# Fitting a minibinder to an AIG2 family protein

The binder covers a mostly helical surface of an AIG2 family protein from Candidatus Levybacteria. There, tryptophans, a valine, an isoleucine and two loop methionines offer nonpolar contacts among charged side chains.

Target sequence: MAKILFFGYGANREKTRIVDILRASNLVGDDLKLDGGYGARVDGMILGIQDLEQIPEVARKSLLEVWGSNFRAYTVKPGTGQVAGVLWGLNEKQFQTLKEWEHDGVWRKFIEVEITTTDQHKLKAFTDKALDDSKVVQIVDGLNYESNLNMEGMKAPVKKENDEYRIKELQVIREKLAQVTSKS

Starting 72-residue minibinder: MSVVYGVSLDKFSPAQRRQFNRLVARFRRAQRRGALSSWLTKIFQVSFHSMLSRFGGFTSEEIRRFWRRLRR

Here is the predicted structure of the unmutated complex.
């Protein structure tokens, strides 16, 4: 069965974050198994930050309740730049769950982008962005940024562990890509 | 060091501990006010899981136990 390719940036670079979303959505068994973890980047995009004032009311109240007035969210937007992230392979349930979590069609939307893997393989993948990306408060370095804007101290031990995990996941993705009917 | 709903915050930095305790307080407030929607509850659940796994090194079972205790 073909996997849906998802490029995660920001907090979606983290396997445990995505699995937590799946678990919170009552997925079980094999639907909690997240394929991928392959380093990737999107070209022709820049990475920006939105604060609560730039997030529609429907989501703003809930985000404020959890994180307070200092909540911020990443978005990508067209521009001269690159954004580093992680390529995940999703089944249909996992993909639909992430679309619901990211409020697809409400304040974010899923788009198809061309990504480049660390071994220089070019693929089409889905990613998410702010529905209205014209309003950002800051542009950040898309190749060197904190994965999570709302939690501190995640870099050094997580990066090293993720690097080793990403190497193992590269082999899994290459095997699955060899089995998938390519339409990239 | 404080134990919060059965989990120790010893491995948290002071800033992480403050953030975690604020999150607990916000959840309890929303719970008391009857203001927890399904989506809001999921945001809290994911946020707690992230903090406990990443900052505290807790297992999924330990985190589920925390979540059950907090929701009582």
């Amino acid at each position: 069965m073909a996997k849906i390719l998802f490029f995660g940036y920001g907090a979606n670079r983290e396997k445990t974050r995505i699995v937590d979303i799946l678990r919170a959505s009552n997925l079980v068994g094999d639907d909690l198994k997240l394929d991928g973890g392959y380093g990737a980047r999107v070209d022709g995009m820049i990475l920006g930050i939105q604060d609560l004032e730039q997030i529609p009311e429907v989501a703003r109240k809930s985000l404020l309740e959890v994180w307070g007035s200092n909540f911020r969210a990443y978005t990508v937007k067209p521009g001269t730049g690159q954004v580093a992230g992680v390529l995940w392979g999703l089944n249909e349930k996992q993909f639909q769950t992430l679309k619901e979590w990211e409020h697809d069609g409400v304040w974010r939307k899923f788009i198809e982008v061309e990504i480049t893997t660390t071994d220089q393989h070019k693929l089409k993948a889905f990613t998410d962005k702010a529905l209205d990306d014209s309003k950002v408060v800051q542009i950040v370095d898309g190749l060197n940024y904190e994965s999570n804007l709302n939690m501190e101290g995640m870099k050094a031990p997580v990066k090293k562990e993720n690097d080793e995990y990403r190497i193992k996941e590269l082999q899994v993705i290459r095997e699955k890509l060899a089995q998938v009917t390519s339409k990239s | 060091m404080s134990v919060v709903y059965g989990v120790s915050l010893d491995k948290f930095s002071p800033a992480q501990r403050r953030q975690f305790n604020r999150l607990v307080a916000r959840f309890r407030r929303a719970q008391r006010r009857g203001a927890l929607s399904s989506w809001l509850t999921k945001i809290f659940q994911v946020s707690f899981h992230s903090m406990l796994s990443r900052f505290g090194g807790f297992t999924s079972e330990e985190i589920r136990r925390f979540w059950r205790r907090l929701r009582r």

All structures, gains, losses and ties described here are computed estimates, not measurements. Each mutant is made from and compared with the reference, the best design so far, and its edits carry forward only where stated. Edited residues belong to the binder, and their contact partners to the target.

## 1. Met51Trp

Met51, in the binder's second helix, rests against target Met151. What is the verdict on Met51Trp?

Result: Unfavorable, with weaker predicted binding. No reliable pose emerges, perhaps because the bulky ring fits poorly beside the methionine loop.

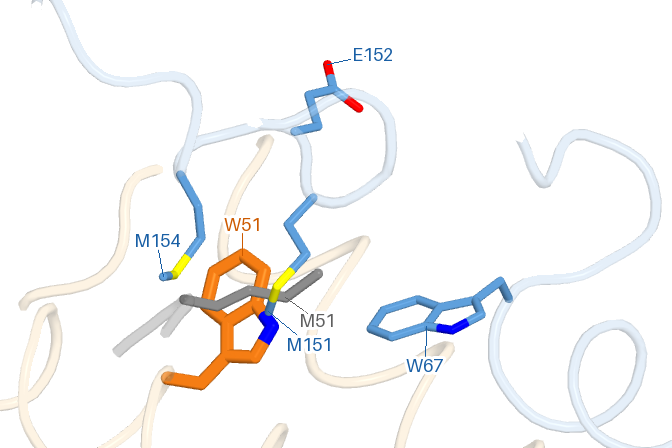
Met51Trp near target Met151 and Met154, with the old side chain gray, the new orange and target residues blue. Dashes in these pictures mark polar contacts in a single prediction; the text goes by what most predictions agree on, which may be fewer bonds.

## 2. Ala30Glu/Lys42Pro

Ala30, in the first helix, grazes target Glu65; Lys42, in the second, hydrogen-bonds to Ser25 and touches Trp101. What happens with Ala30Glu/Lys42Pro?

Result: Predicted binding decreases, and placement is uncertain. Charge repulsion or a proline-distorted helix could be responsible.

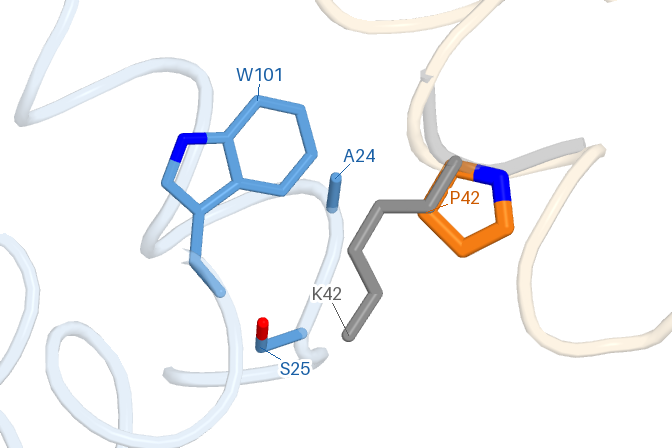
Lys42Pro, overlaid on the reference pose, near target Ser25 and Trp101.

## 3. Arg29His/Phe55Ile

First-helix Arg29 has no steady partner, while second-helix Phe55 meets target Met151 and Met154. Could Arg29His/Phe55Ile tighten the hold?

Result: No, a looser hold is predicted, without a dependable pose. Losing the ring's methionine contacts is a plausible cause.

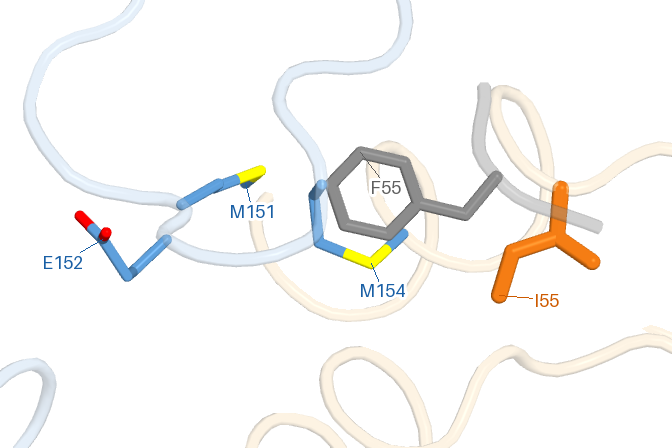
Phe55Ile beside target Met151 and Met154.

## 4. Arg29Ile/Val46Lys

Arg29 lacks stable contacts, but second-helix Val46 nestles among target Arg17, Asp20, Ile21 and Trp101. Does Arg29Ile/Val46Lys bind worse than the reference?

Result: Yes, it is predicted to. The pose is unresolved, but long, charged lysine may not suit this partly nonpolar niche.

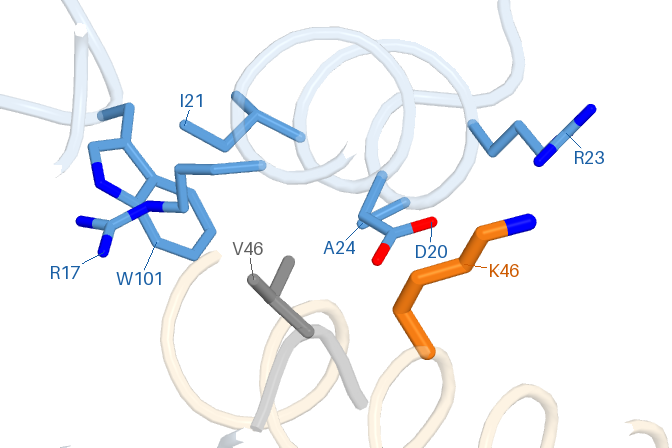
Val46Lys among target Arg17, Asp20, Ile21 and Trp101.

## 5. Gln45Arg/Val46Gln

Gln45 touches target Ala24, beside Val46's niche at Ile21 and Trp101. With Gln45Arg/Val46Gln, would binding remain the same?

Result: No, it is expected to decrease, with no convincing pose. Both Val46 replacements suggest a preference for compact, nonpolar groups, though neither is tested alone.

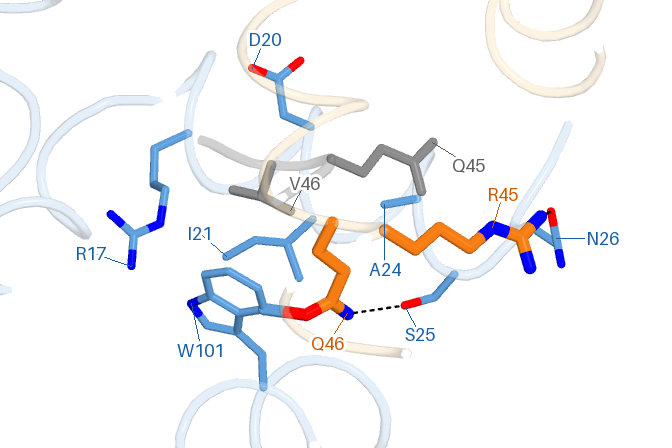
Gln45Arg/Val46Gln near target Ile21, Ala24 and Trp101.

## 6. Trp39Tyr/Lys42Phe

Second-helix Trp39 lies against target Ala59, Ser62 and His103; Lys42 contacts Ser25 and Trp101. What is the verdict on Trp39Tyr/Lys42Phe?

Result: Unfavorable: modelled binding weakens and the new contacts are uncertain. The smaller ring or the loss of lysine's hydrogen bond may matter.

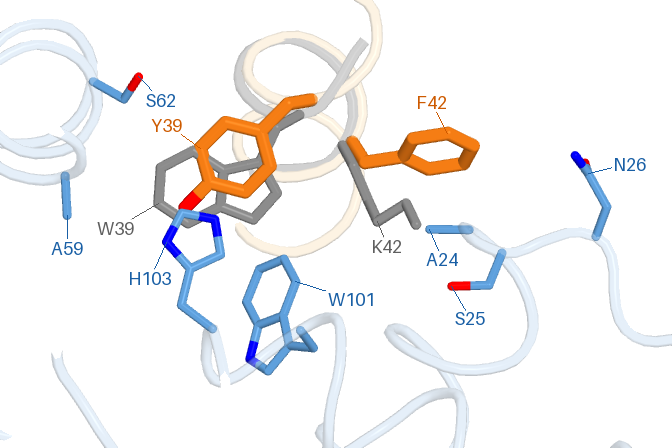
Trp39Tyr/Lys42Phe, overlaid on the reference pose, near target Ser25, Trp101 and His103.

## 7. Arg54Lys

Second-helix Arg54 forms a salt bridge with target Glu14 and touches Met154. What happens with Arg54Lys?

Result: Predicted binding stays about level, and the reference stands. Lysine keeps both contacts, suggesting that either long, positive side chain serves.

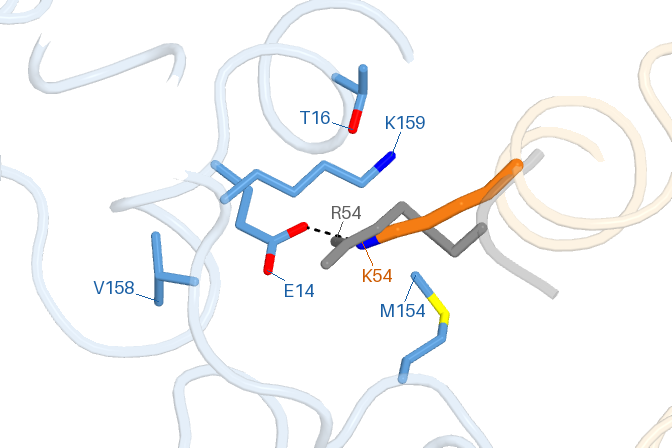
Arg54Lys beside target Glu14 and Met154.

## 8. Leu40Tyr

Second-helix Leu40 sits against target Ser62, Glu65 and Val66. Could Leu40Tyr give a tighter hold?

Result: No, the computed hold is looser, with no settled pose. The rigid ring may crowd this target helix.

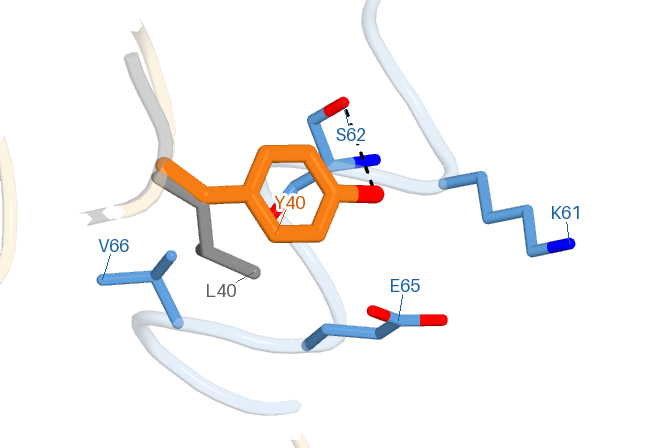
Leu40Tyr facing target Ser62, Glu65 and Val66.

## 9. Trp39Ile/Arg54Phe

Trp39 touches target Ala59, Ser62 and His103, while Arg54 pairs with Glu14. Is Trp39Ile/Arg54Phe worse than the reference?

Result: Yes, predicted binding is worse and placement unclear. Removing the broad ring, the salt bridge or both could explain it.

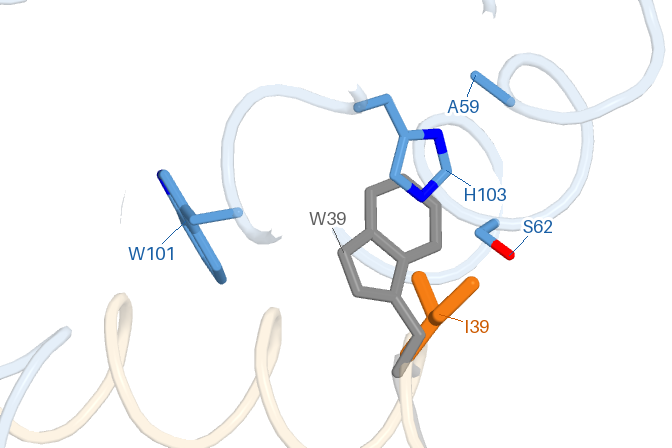
Trp39Ile, overlaid on the reference pose, near target Ser62 and His103.

## 10. Ile43Gln/Ser47Gln

In the second helix, Ile43 contacts target Val66 and Trp101, and Ser47 contacts Trp67. Would Ile43Gln/Ser47Gln leave binding unchanged?

Result: No, predicted binding increases, and this becomes the reference. The glutamines keep those partners, while binder Trp39 leaves target Ala59 and hydrogen-bonds to the Glu100 backbone. The helix may seat better, though neither edit can be credited alone.

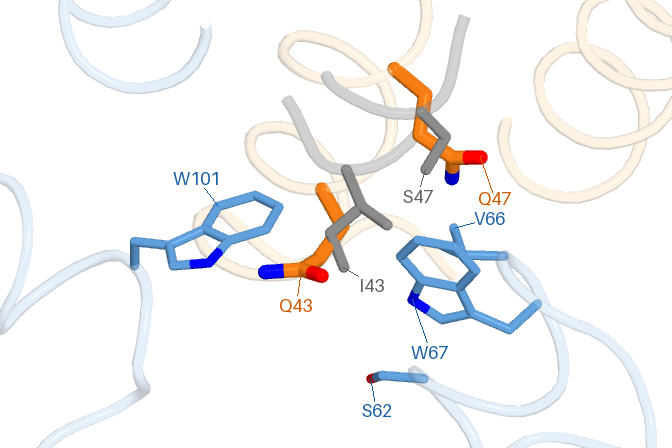
Ile43Gln/Ser47Gln against target Val66, Trp67 and Trp101.

## 11. Gln19Glu/Val24Ile

First-helix Gln19 and Val24 have no steady target contacts in this reference. What is the verdict on Gln19Glu/Val24Ile?

Result: Indifferent, with no real predicted change, so the reference stands. Ile24 remains unengaged and Glu19 approaches target Glu152. New binder contacts with target Met151 and Gly153 may offset that repulsion.

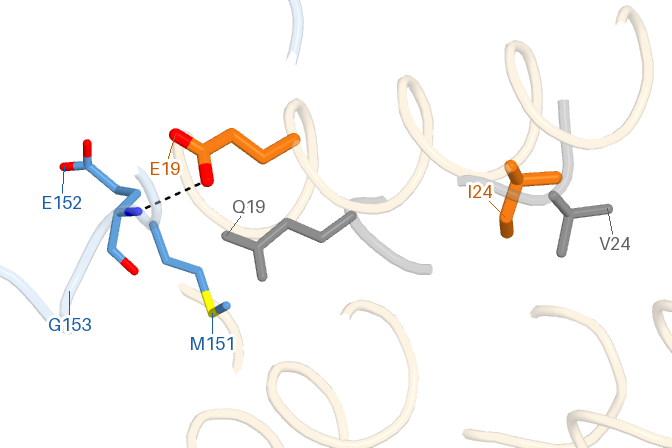
Gln19Glu/Val24Ile with target Met151, Glu152 and Gly153.

## 12. Phe44Ile

Second-helix Phe44 leans on target Val66. What happens with Phe44Ile?

Result: Predicted binding increases, and the edit is kept. Ile44 still meets Val66, and binder Leu23, Arg26 and Gln47 gain contacts with target Trp67, Val66 and Met151 respectively, although some nearby packing is lost. The smaller side chain may let both helices settle closer.

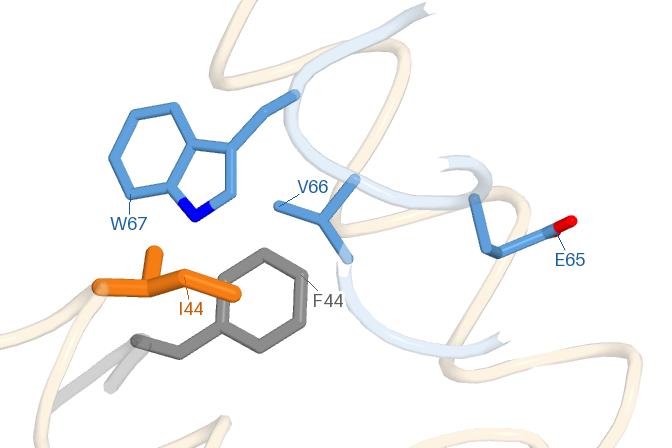
Phe44Ile beside target Val66 and Trp67.

## 13. Gln47Glu/Met51Phe

Gln47 touches target Trp67 and shares Met151 with binder Met51. Could Gln47Glu/Met51Phe tighten the hold?

Result: No, a far looser hold is predicted, without a trustworthy pose. A charge among nonpolar groups may be costly, as may another ring at position 51.

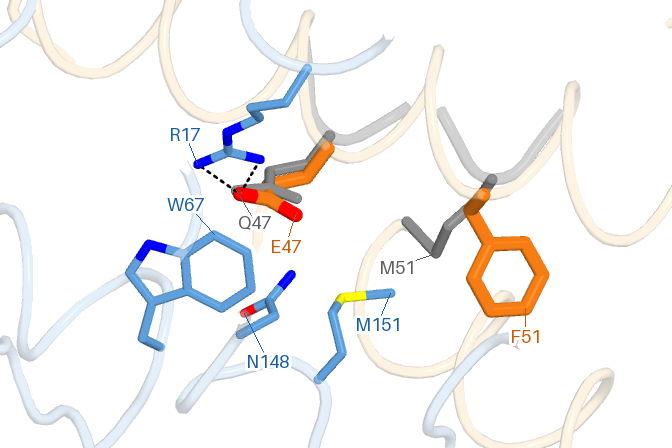
Gln47Glu/Met51Phe near target Trp67 and Met151.

## 14. Ile44Tyr/Gln47Asp

Ile44 meets target Val66, and Gln47 spans Trp67 and Met151. Is Ile44Tyr/Gln47Asp worse than the reference?

Result: Yes, computed binding is far worse, and contacts cannot be assigned. Restored bulk at 44 and an acid at 47 are both suspects.

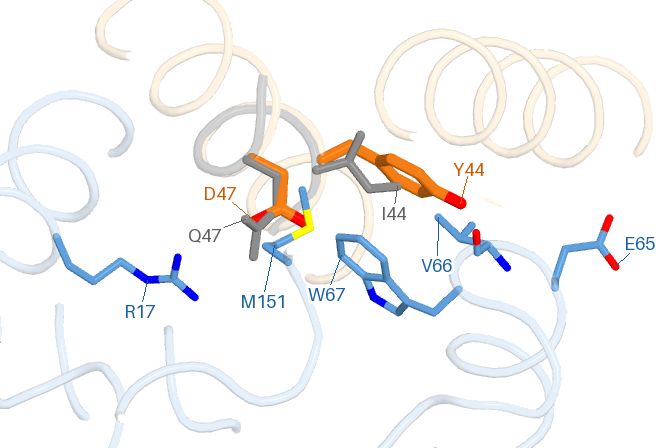
Ile44Tyr/Gln47Asp, overlaid on the reference pose, near target Val66, Trp67 and Met151.

## 15. Ala35Glu

Ala35, in a binder loop, brushes target Ser62 and Glu65. If Ala35Glu were the only difference, would binding remain the same?

Result: No, it is predicted to decrease. Glu35 forms a salt bridge with target Lys61 but lies near Glu65, whose repulsion may outweigh the gain.

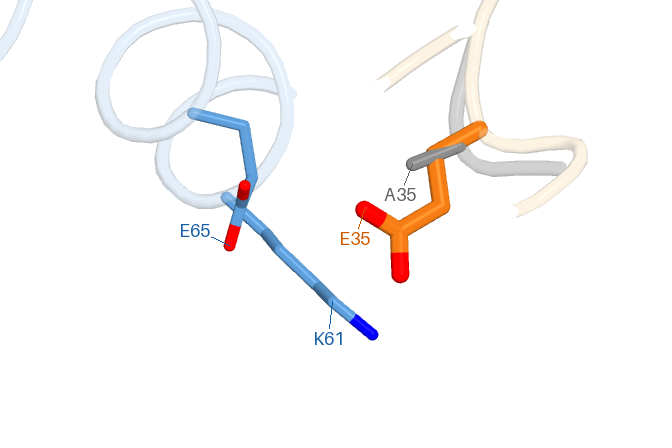
Ala35Glu near target Lys61 and Glu65.

## 16. Ala30Leu/Leu40Gln

Ala30 scarcely reaches target Glu65 and Val66; Leu40 contacts Ser62 and Val66. What is the verdict on Ala30Leu/Leu40Gln?

Result: Favorable: predicted binding is far stronger, and both edits are kept. Leu30 rests on Glu65, while Gln40 hydrogen-bonds to Ser62 and Glu65 and still touches Val66. Binder Gln43 also gains a hydrogen bond to target Trp67. Fuller packing and better polar pairing may both contribute.

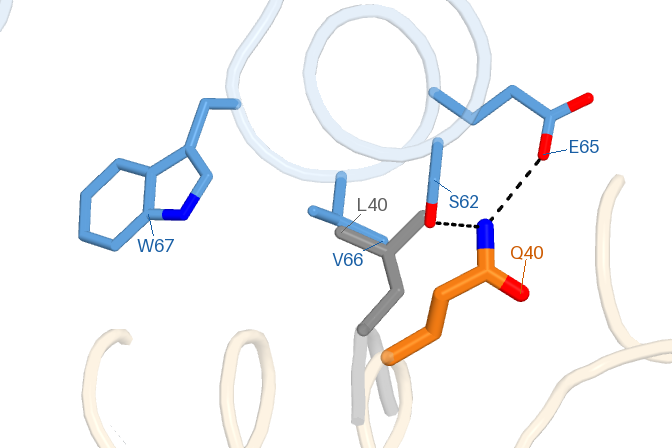
Leu40Gln facing target Ser62, Glu65 and Val66.

## 17. His49Ile/Met51Asn

Second-helix His49 hydrogen-bonds to target Asp20 and touches Arg23; Met51 meets Met151 and Met154. What happens with His49Ile/Met51Asn?

Result: Modelled binding increases, giving a new reference. Ile49 lies across Asp20, Arg23 and Ala24, while Asn51 only skims the methionines. Target Arg23 gains a hydrogen bond from binder Ser60 and is no longer near binder Arg64's like charge. These gains may outweigh the lost packing.

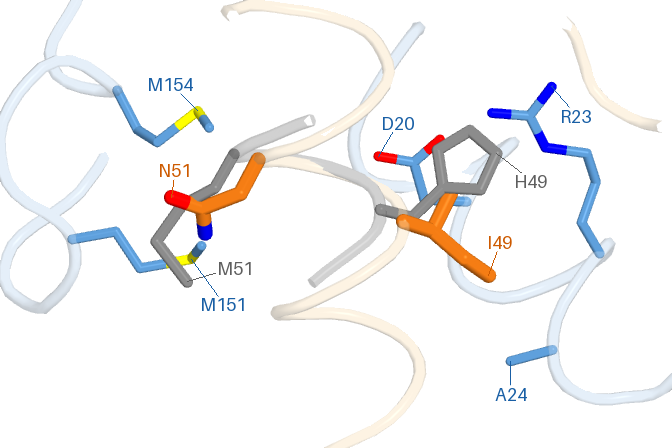
His49Ile/Met51Asn with target Asp20, Arg23, Ala24 and Met151.

## 18. Leu30Pro/Gln47Leu

Leu30 contacts target Glu65; Gln47 hydrogen-bonds to the Val66 backbone and touches Trp67 and Met151. Could Leu30Pro/Gln47Leu tighten the hold?

Result: No, the predicted hold is far looser. Leu47 retains only Trp67, Pro30 hardly reaches Glu65, and binder Arg33 loses its salt bridge to Glu65. Helix distortion and the missing hydrogen bond are both plausible causes.

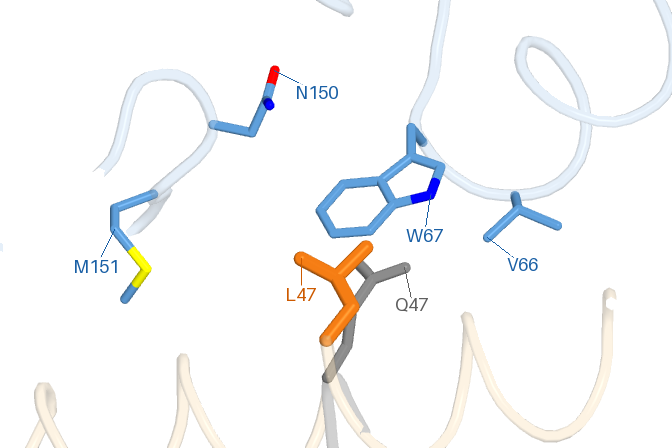
Gln47Leu near target Val66, Trp67 and Met151.

## What this target wants

The best design is mutant 17, carrying Ala30Leu/Leu40Gln/Ile43Gln/Phe44Ile/Ser47Gln/His49Ile/Met51Asn, with far stronger predicted binding than the start.

Final sequence: MSVVYGVSLDKFSPAQRRQFNRLVARFRRLQRRGALSSWQTKQIQVQFISNLSRFGGFTSEEIRRFWRRLRR

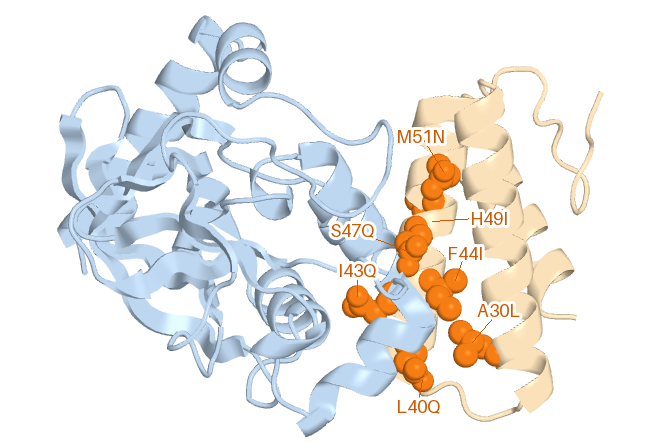
The final complex, with the target pale blue, the binder pale orange and side chains that differ from the start as orange spheres.

The predictions favor an interface carried by the binder's second helix. Glutamines at 40, 43 and 47 combine packing with hydrogen bonds around target Val66, Trp67 and Trp101, beside a broad tryptophan at 39 and branched, nonpolar residues at 44, 46 and 49. Farther along, a positive residue at 54 pairs with target Glu14, and binder Phe55 covers the methionine loop. From the binder's first helix, Leu30 and Arg33 engage target Glu65.

The predictions disfavor aromatic rings at 40, 44 and 51, acids at 35 and 47, long polar residues at 46, and prolines within helices. Only the lessons on those rings and on position 35 have support from single edits; the others rest on pairs and are less certain.